The target, a gammaproteobacterial dephospho-CoA kinase/protein folding accessory domain-containing protein (possibly one domain of it): MKKVIRRKNPWVKGKPAQIHIEIVPHNPNWLIQFNEQKSLIQNALSDIALSIEHIGSTAVAGLAAKPIIDIDLIIENPKDESSYIPQLEALGYELIIREPSWYQHRMLKLSNPMVNLHVFGKKLSRTLAPPIIQAMVNNTS

The starting design, a 65-residue minibinder: REPSAAEYIELLREAEREGYDPDVTRPIFYFAFRALKRPSFSLEEKEELLRVLKAYEGEFPFFIQ

The two are predicted to dock like this:
């Protein structure tokens, strides 16, 4: 009989209460806020930060969105939390999500401005998306 | 080639309908979320893709909240 392996709880501090955040018209200040956070993160992590990218709906000019800035941070070794978590905490970020089985994903949250900072290992950029997604597109189209 | 907005939407709907393993659905969701920036998508297509992505926000931690 095969054992069912349950997925580990990803919430570091328990699942947060759901809060409704209103969608608002695109705000050009979101890019400015991203660039400010990028500079702070780059300075705090130095060579550890391999890539810092503005993603998601606030990265799209003209797109109404929740005012939450989504950032991808790629580092060499997300398992080595002492190498980056304290530095991000010093900037005000709080570790909320740990999902080692998904490209060593961590997510940290900043409250003002509202930021979701996604941390991934280097493999995310090289192994993922086009072959498996392309195969699924070919089957479903 | 890169999936169109409509193809991402269909992949997301199929993943929900078929109950795909999270190890399959997370890449679909993540790359669709990153694709919102593509200049080749019209604003209307980006709005529809975002609406579909929001239907899954409770299934995946903090991708669009």
């Amino acid at each position: 009989m095969k054992k069912v392996i349950r997925r580990k709880n990803p919430w570091v501090k328990g699942k947060p209460a759901q809060i409704h955040i209103e969608i608002v018209p695109h705000n050009p200040n979101w890019l400015i806020q991203f660039n400010e956070q990028k500079s702070l993160i780059q300075n705090a992590l130095s060579d550890i930060a391999l890539s810092i990218e503005h993603i998601g709906s606030t990265a799209v000019a003209g797109l109404a969105a929740k005012p939450i800035i989504d950032i991808d941070l790629i580092i060499e070794n997300p398992k080595d939390e002492s190498s980056y978590i304290p530095q991000l905490e010093a900037l005000g970020y709080e570790l909320i999500i740990r999902e080692p089985s998904w490209y060593q994903h961590r997510m940290l949250k900043l409250s003002n401005p509202m930021v979701n900072l996604h941390v991934f290992g280097k493999k995310l950029s090289r192994t993922l998306a086009p072959p498996i997604i392309q195969a699924m597109v070919n089957n479903t189209s | 080639r890169e999936p169109s907005a409509a193809e991402y939407i269909e992949l997301l709907r199929e993943a929900e309908r078929e109950g795909y393993d999270p190890d399959v659905t997370r890449p679909i969701f993540y790359f669709a979320f990153r694709a919102l920036k593509r200049p080749s998508f019209s604003l209307e297509e980006k709005e529809e893709l975002l609406r579909v992505l929001k239907a899954y926000e409770g299934e995946f931690p903090f991708f669009i909240q």

The site combined the target's acidic Glu53, Asp70 and Asp72, a stretch from Ile55 to Lys66, and hydrophobic side chains such as Trp102, Phe120 and Ile133. The binder met it mainly with helices 2 and 3. Every structure and binding outcome here was computed rather than measured. Mutations always refer to the binder, and the incumbent is the best design at the time.

Step 1 made Tyr30→Gln and Phe31→Leu in helix 2. Tyr30 had hydrogen-bonded to target Asp72 and lain against Trp102, Phe120 and Leu124, while Phe31 had touched target Leu128, Ala129 and Ile133. Adding the pair was predicted to weaken binding. No reliable bound structure emerged. Losing two aromatic rings may have left the hydrophobic surface poorly covered.

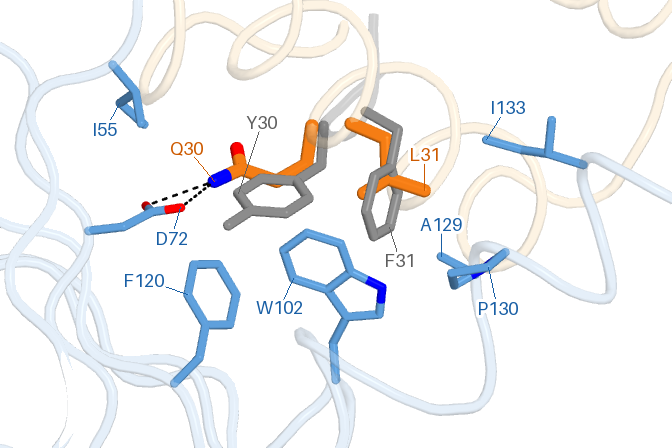
Tyr30→Gln and Phe31→Leu, with old side chains gray, new ones orange, and target residues including Asp72, Trp102 and Ile133 blue. These views use one predicted model apiece and draw its polar contacts as dashes; some don't hold up in repeat predictions, and the text doesn't count them.

Step 2 made the loop mutations Arg1→Lys and Phe63→Met. Arg1 had grazed target Gln134 and Val137, and Phe63 had no regular partner. For this variant, predicted binding stayed about the same. Lys1 formed a backbone hydrogen bond to target Gln134 and Met63 brushed target Asn116, contacts perhaps too peripheral to matter. Neither mutation was kept.

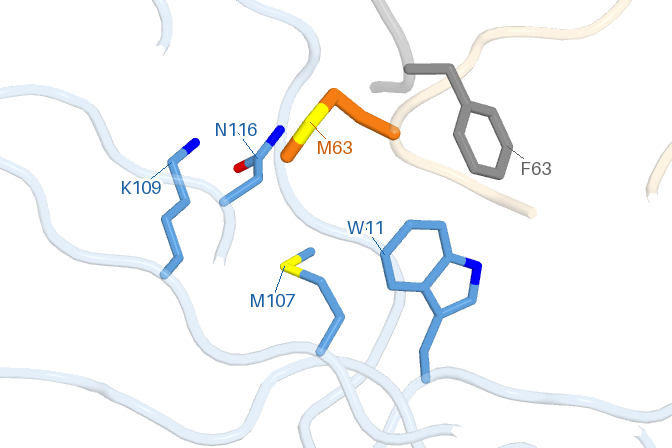
Phe63→Met near target Trp11, Met107 and Asn116, with the old binder laid onto the new pose.

Step 3 combined Lys37→Glu, in the loop after helix 2, with Glu59→Val in helix 3. Lys37 had formed a salt bridge with target Glu53 and a hydrogen bond to the His54 backbone; Glu59 had only skimmed target Arg7. Predicted affinity decreased relative to the incumbent. Glu37 made neither bond, and placing one carboxylate near another was a likely cost.

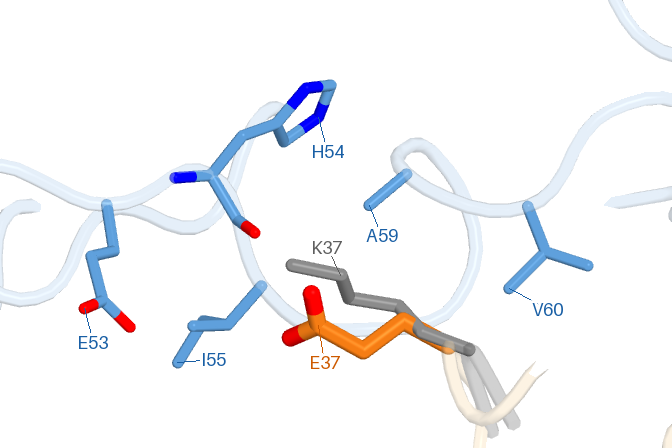
Lys37→Glu beside target Glu53, His54 and Val60.

Step 4 paired Ile28→Gln in helix 2 with Lys37→Trp. Ile28 had rested on target Ile133, and Lys37 had engaged target Glu53, His54 and Ala59. The variant was predicted to bind far worse. Its placement on the target was uncertain, but tryptophan cannot form the salt bridge, and polar glutamine may have suited Ile133 poorly.

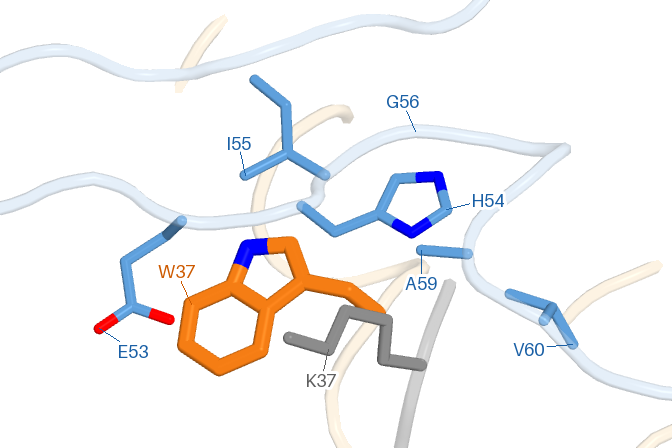
Lys37→Trp with target Glu53, His54 and Ala59.

Step 5 made Phe31→Ala and, in the C-terminal loop, Phe62→Asp. Phe31 had covered target Leu128, Ala129 and Ile133, and Phe62 had touched target Asn116. Adding these mutations made little difference to modelled binding. Ala31 scarcely reached Ile133, while Asp62 lay against target Ile97. Neither ring seemed essential in this background, and the incumbent stayed.

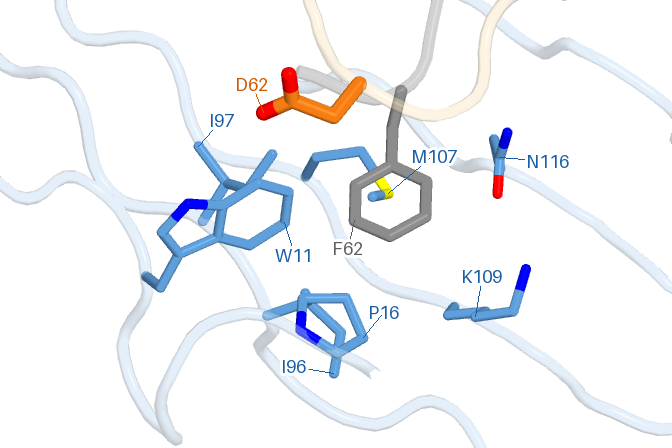
Phe62→Asp among target Trp11, Ile97 and Asn116.

Step 6 tried Ile28→Ala with Gly58→Asn in helix 3. Ile28 had contacted target Ile133, whereas Gly58 had no lasting contact. For this variant, binding was expected to persist roughly unchanged. Ala28 still reached Ile133, suggesting that a small nonpolar group sufficed there. Asn58 hydrogen-bonded to target Gln18, but binder Phe31 left target Leu128. The pair was not carried forward.

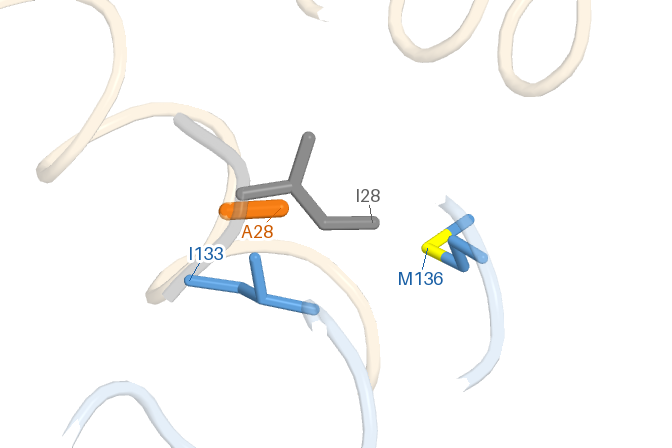
Ile28→Ala near target Ile133 and Met136.

Step 7 introduced Glu14→Leu in helix 1 and Val24→Phe in helix 2, where neither original residue had consistently reached the target. Computed affinity roughly matched that of the incumbent, which was retained. Leu14 met target Thr140 and Phe24 met target Met136. These contacts at the edge of the site may have been too exposed to add much.

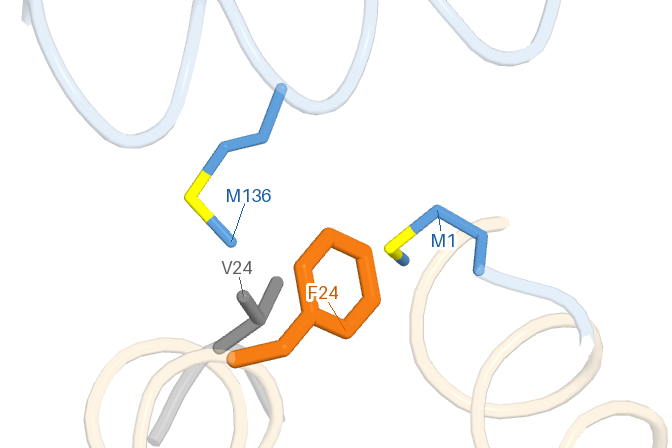
Val24→Phe with target Met1 and Met136.

Step 8 made Pro3→Ser in the N-terminal loop and Leu36→Asp in helix 2. Pro3 had leaned on target Val137, and Leu36 on target Gly56 and Ser57. The variant was expected to bind far worse. No dependable pose was found. Burying a charge against the target backbone could have been costly, although the loss of proline may also have contributed.

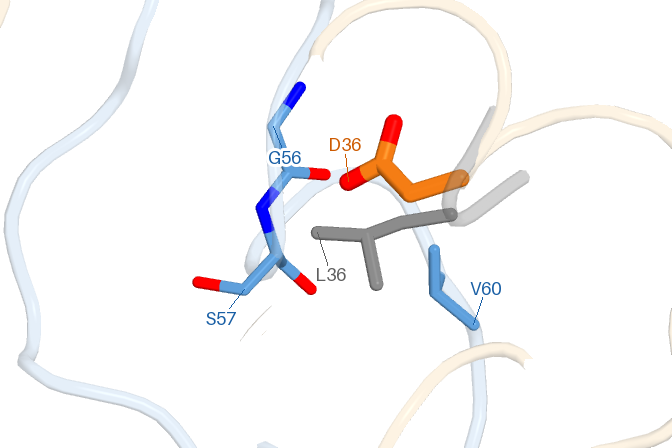
Leu36→Asp beside target Gly56, Ser57 and Val60.

Step 9 combined Phe33→Tyr in helix 2 with Leu50→His in helix 3. Phe33 had lain on target Ile55, Gly56 and Asp70, and Leu50 on target Ser57 and Leu63. Adding both was predicted to make binding far tighter, and this variant became the incumbent. Tyr33 hydrogen-bonded to target Asp70 and to both the side chain and backbone of Ser57, while His50 kept leucine's partners. Binder Phe63 also gained contact with target His105. The new hydroxyl plausibly satisfied polar groups that phenylalanine could only cover, though the two mutations were not tested separately.

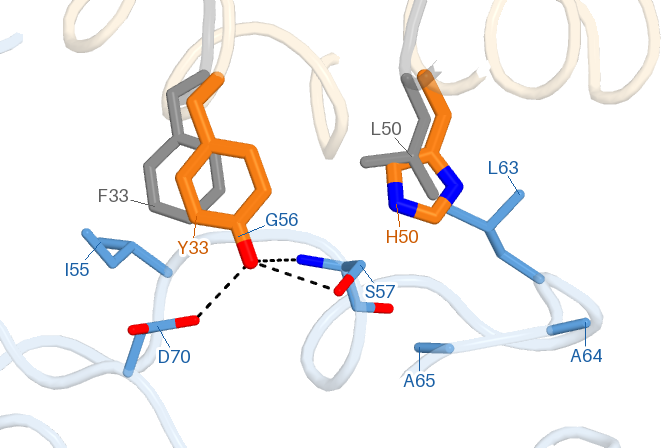
Phe33→Tyr and Leu50→His around target Ser57, Leu63 and Asp70.

Step 10 applied Asp23→Gln and Phe63→Tyr to the new incumbent. Asp23, in helix 2, had no stable partner, but Phe63 now sat against target Trp102, His105 and His118. For this variant, predicted binding deteriorated. Gln23 remained unengaged, and Tyr63 only grazed target Asn116 and His118. Here an added hydroxyl may have been hard to accommodate.

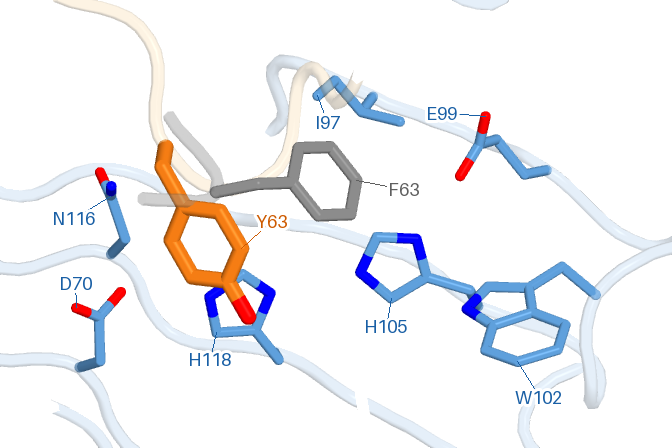
Phe63→Tyr near target Trp102, His105 and His118.

Step 11 made Pro61→Ala and Phe63→Gln in the C-terminal loop. Pro61 had touched target Trp11, and Phe63 the target's Trp102, His105 and His118. Modelled affinity fell relative to the incumbent. Ala61 lost contact, Gln63 merely brushed target Trp11 and Asn116, and binder Phe62 came away from Trp11. The loop seemed to need nonpolar bulk against these rings.

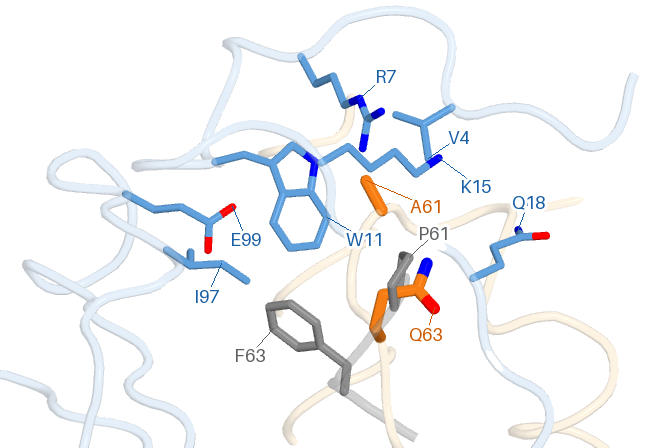
Phe63→Gln and Pro61→Ala with target Trp11, Ile97 and Glu99.

Step 12 paired Phe31→Lys with Lys46→Phe in helix 3. In this incumbent Phe31 had rested on target Leu124 and Pro130, and Lys46 on target Val60. The variant was computed to bind far worse. It could not be placed reliably. Since alanine had earlier been tolerated at binder position 31, a charge on this nonpolar patch or crowding at position 46 seemed likelier causes than loss of the ring.

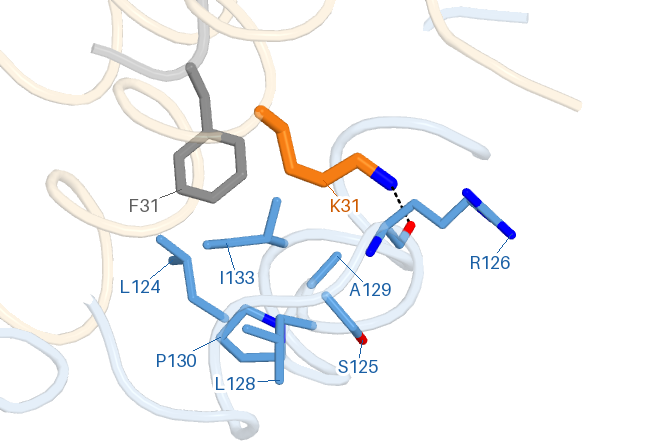
Phe31→Lys among target Leu124, Pro130 and Ile133.

Step 13 made Glu47→Ile and His50→Ile in helix 3. Both original residues had contacted target Leu63, and His50 also target Ser57. Adding the isoleucines was expected to make binding far weaker. Ile47 hardly reached target Leu63, Ile50 kept only that partner, and binder Tyr33 lost its hydrogen bonds to Ser57. Beta-branched side chains, which fit helices less comfortably, may have shifted the geometry around that serine.

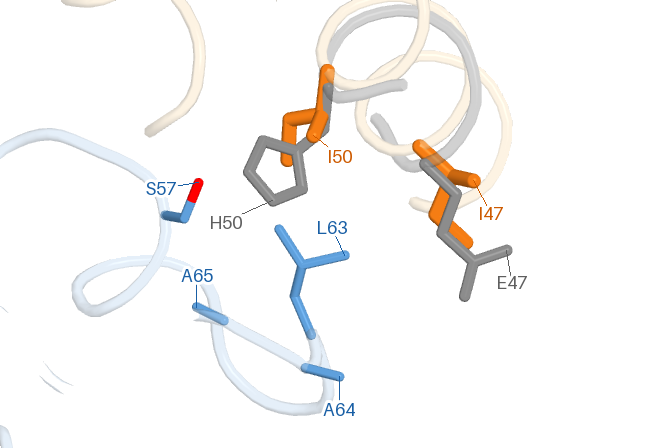
His50→Ile and Glu47→Ile beside target Ser57 and Leu63.

Step 14 tried Tyr30→Leu with the C-terminal Gln65→His. Tyr30 had hydrogen-bonded to target Asp72 amid Ile55, Trp102, His118 and Phe120. Gln65 had shared a backbone hydrogen bond with target Lys66 and touched Ile68. For this variant, predicted binding deteriorated sharply. Leu30 retained only Trp102. The His65 backbone bonded to target Ser57 and Asp70, while binder Tyr33 lost its bonds to both. Either the missing tyrosine or competition for Tyr33's partners could explain the drop.

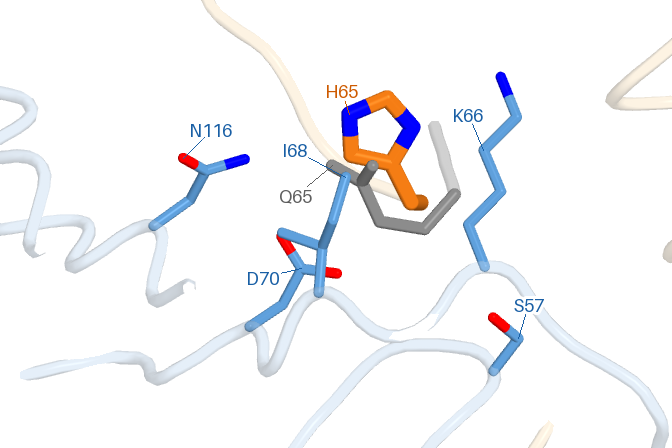
Gln65→His near target Ser57, Lys66 and Asp70.

Step 15 combined Pro27→Asp in helix 2 with Phe63→Leu. Both original residues had touched target Trp102, and Phe63 also target His105 and His118. Predicted affinity increased relative to the incumbent, and both mutations were kept. Asp27 hydrogen-bonded to Trp102, binder Leu63 lay against the same residue, and binder Phe31 gained target Tyr103. A partner for the indole NH together with continued nonpolar contact may explain the gain, but neither mutation was isolated.

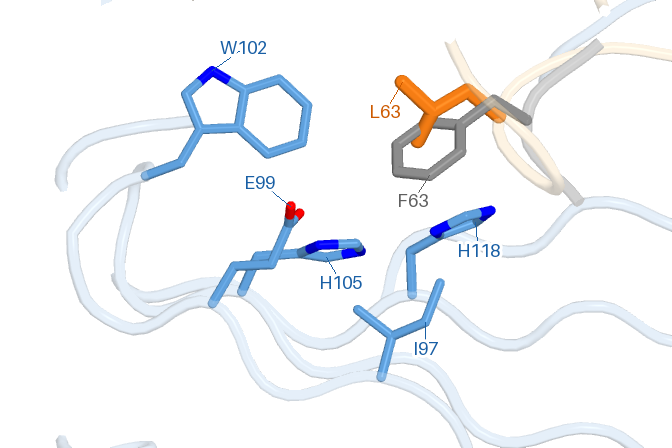
Phe63→Leu with target Trp102, His105 and His118.

Step 16 added Ile28→Trp and, in helix 3, Lys54→Ile to that design. Ile28 had lightly touched target Ile133, and Lys54 had rested on target Ile23, near the like-charged target Lys66. The variant was predicted to bind worse. Trp28 reached target Pro130 and Ile132, and Ile54 kept Ile23. However, binder Leu43 left target Leu63, and binder Phe62 left target Pro16 and Met107. The local contacts did not explain the decline; the binder may have shifted as a whole.

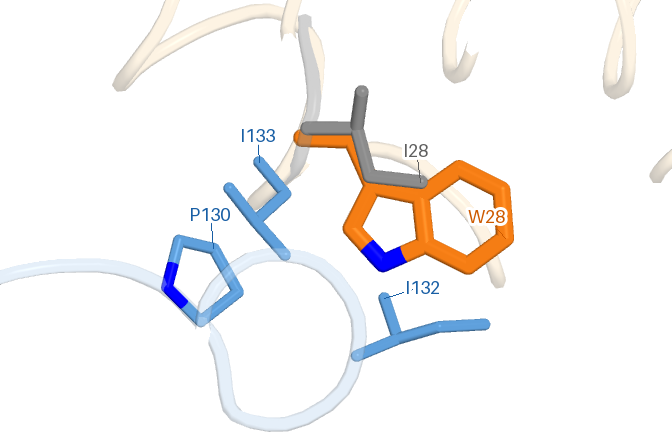
Ile28→Trp beside target Pro130, Ile132 and Ile133.

The best design overall carried Pro27→Asp, Phe33→Tyr, Leu50→His and Phe63→Leu. Its interface was modelled with confidence, and it was predicted to bind far better than the start.

Its sequence: REPSAAEYIELLREAEREGYDPDVTRDIFYFAYRALKRPSFSLEEKEELHRVLKAYEGEFPFLIQ

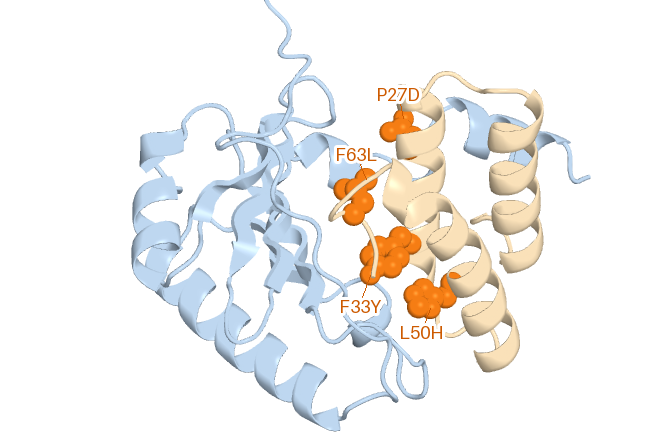
The final complex, with the target pale blue, the binder pale orange and side chains that differ from the start as orange spheres.

The predictions favored an interface built on helix 2, with binder Tyr30 bonded to target Asp72 and binder Tyr33 to target Ser57 and Asp70. Basic binder residues Arg26, Arg34 and Lys37 complemented the target's acids, while Leu36 and His50 flanked the target serine. Around target Trp102, the favored combination was a hydrogen-bond acceptor at binder position 27 and leucine at 63, with binder Pro61 and Phe62 covering target Trp11.

Because mutations came in pairs, the cautions are inferences. The predictions disfavored binders with acids at 36 or 37, non-aromatic replacements for Tyr30, lysine at 31 with phenylalanine at 46, isoleucines at 47 and 50, glutamine or tryptophan at 28, or polar groups at 63 once that position was engaged. Extra peripheral contacts offered little, and the variants seen to lose Tyr33's hydrogen bonds were predicted to bind far worse.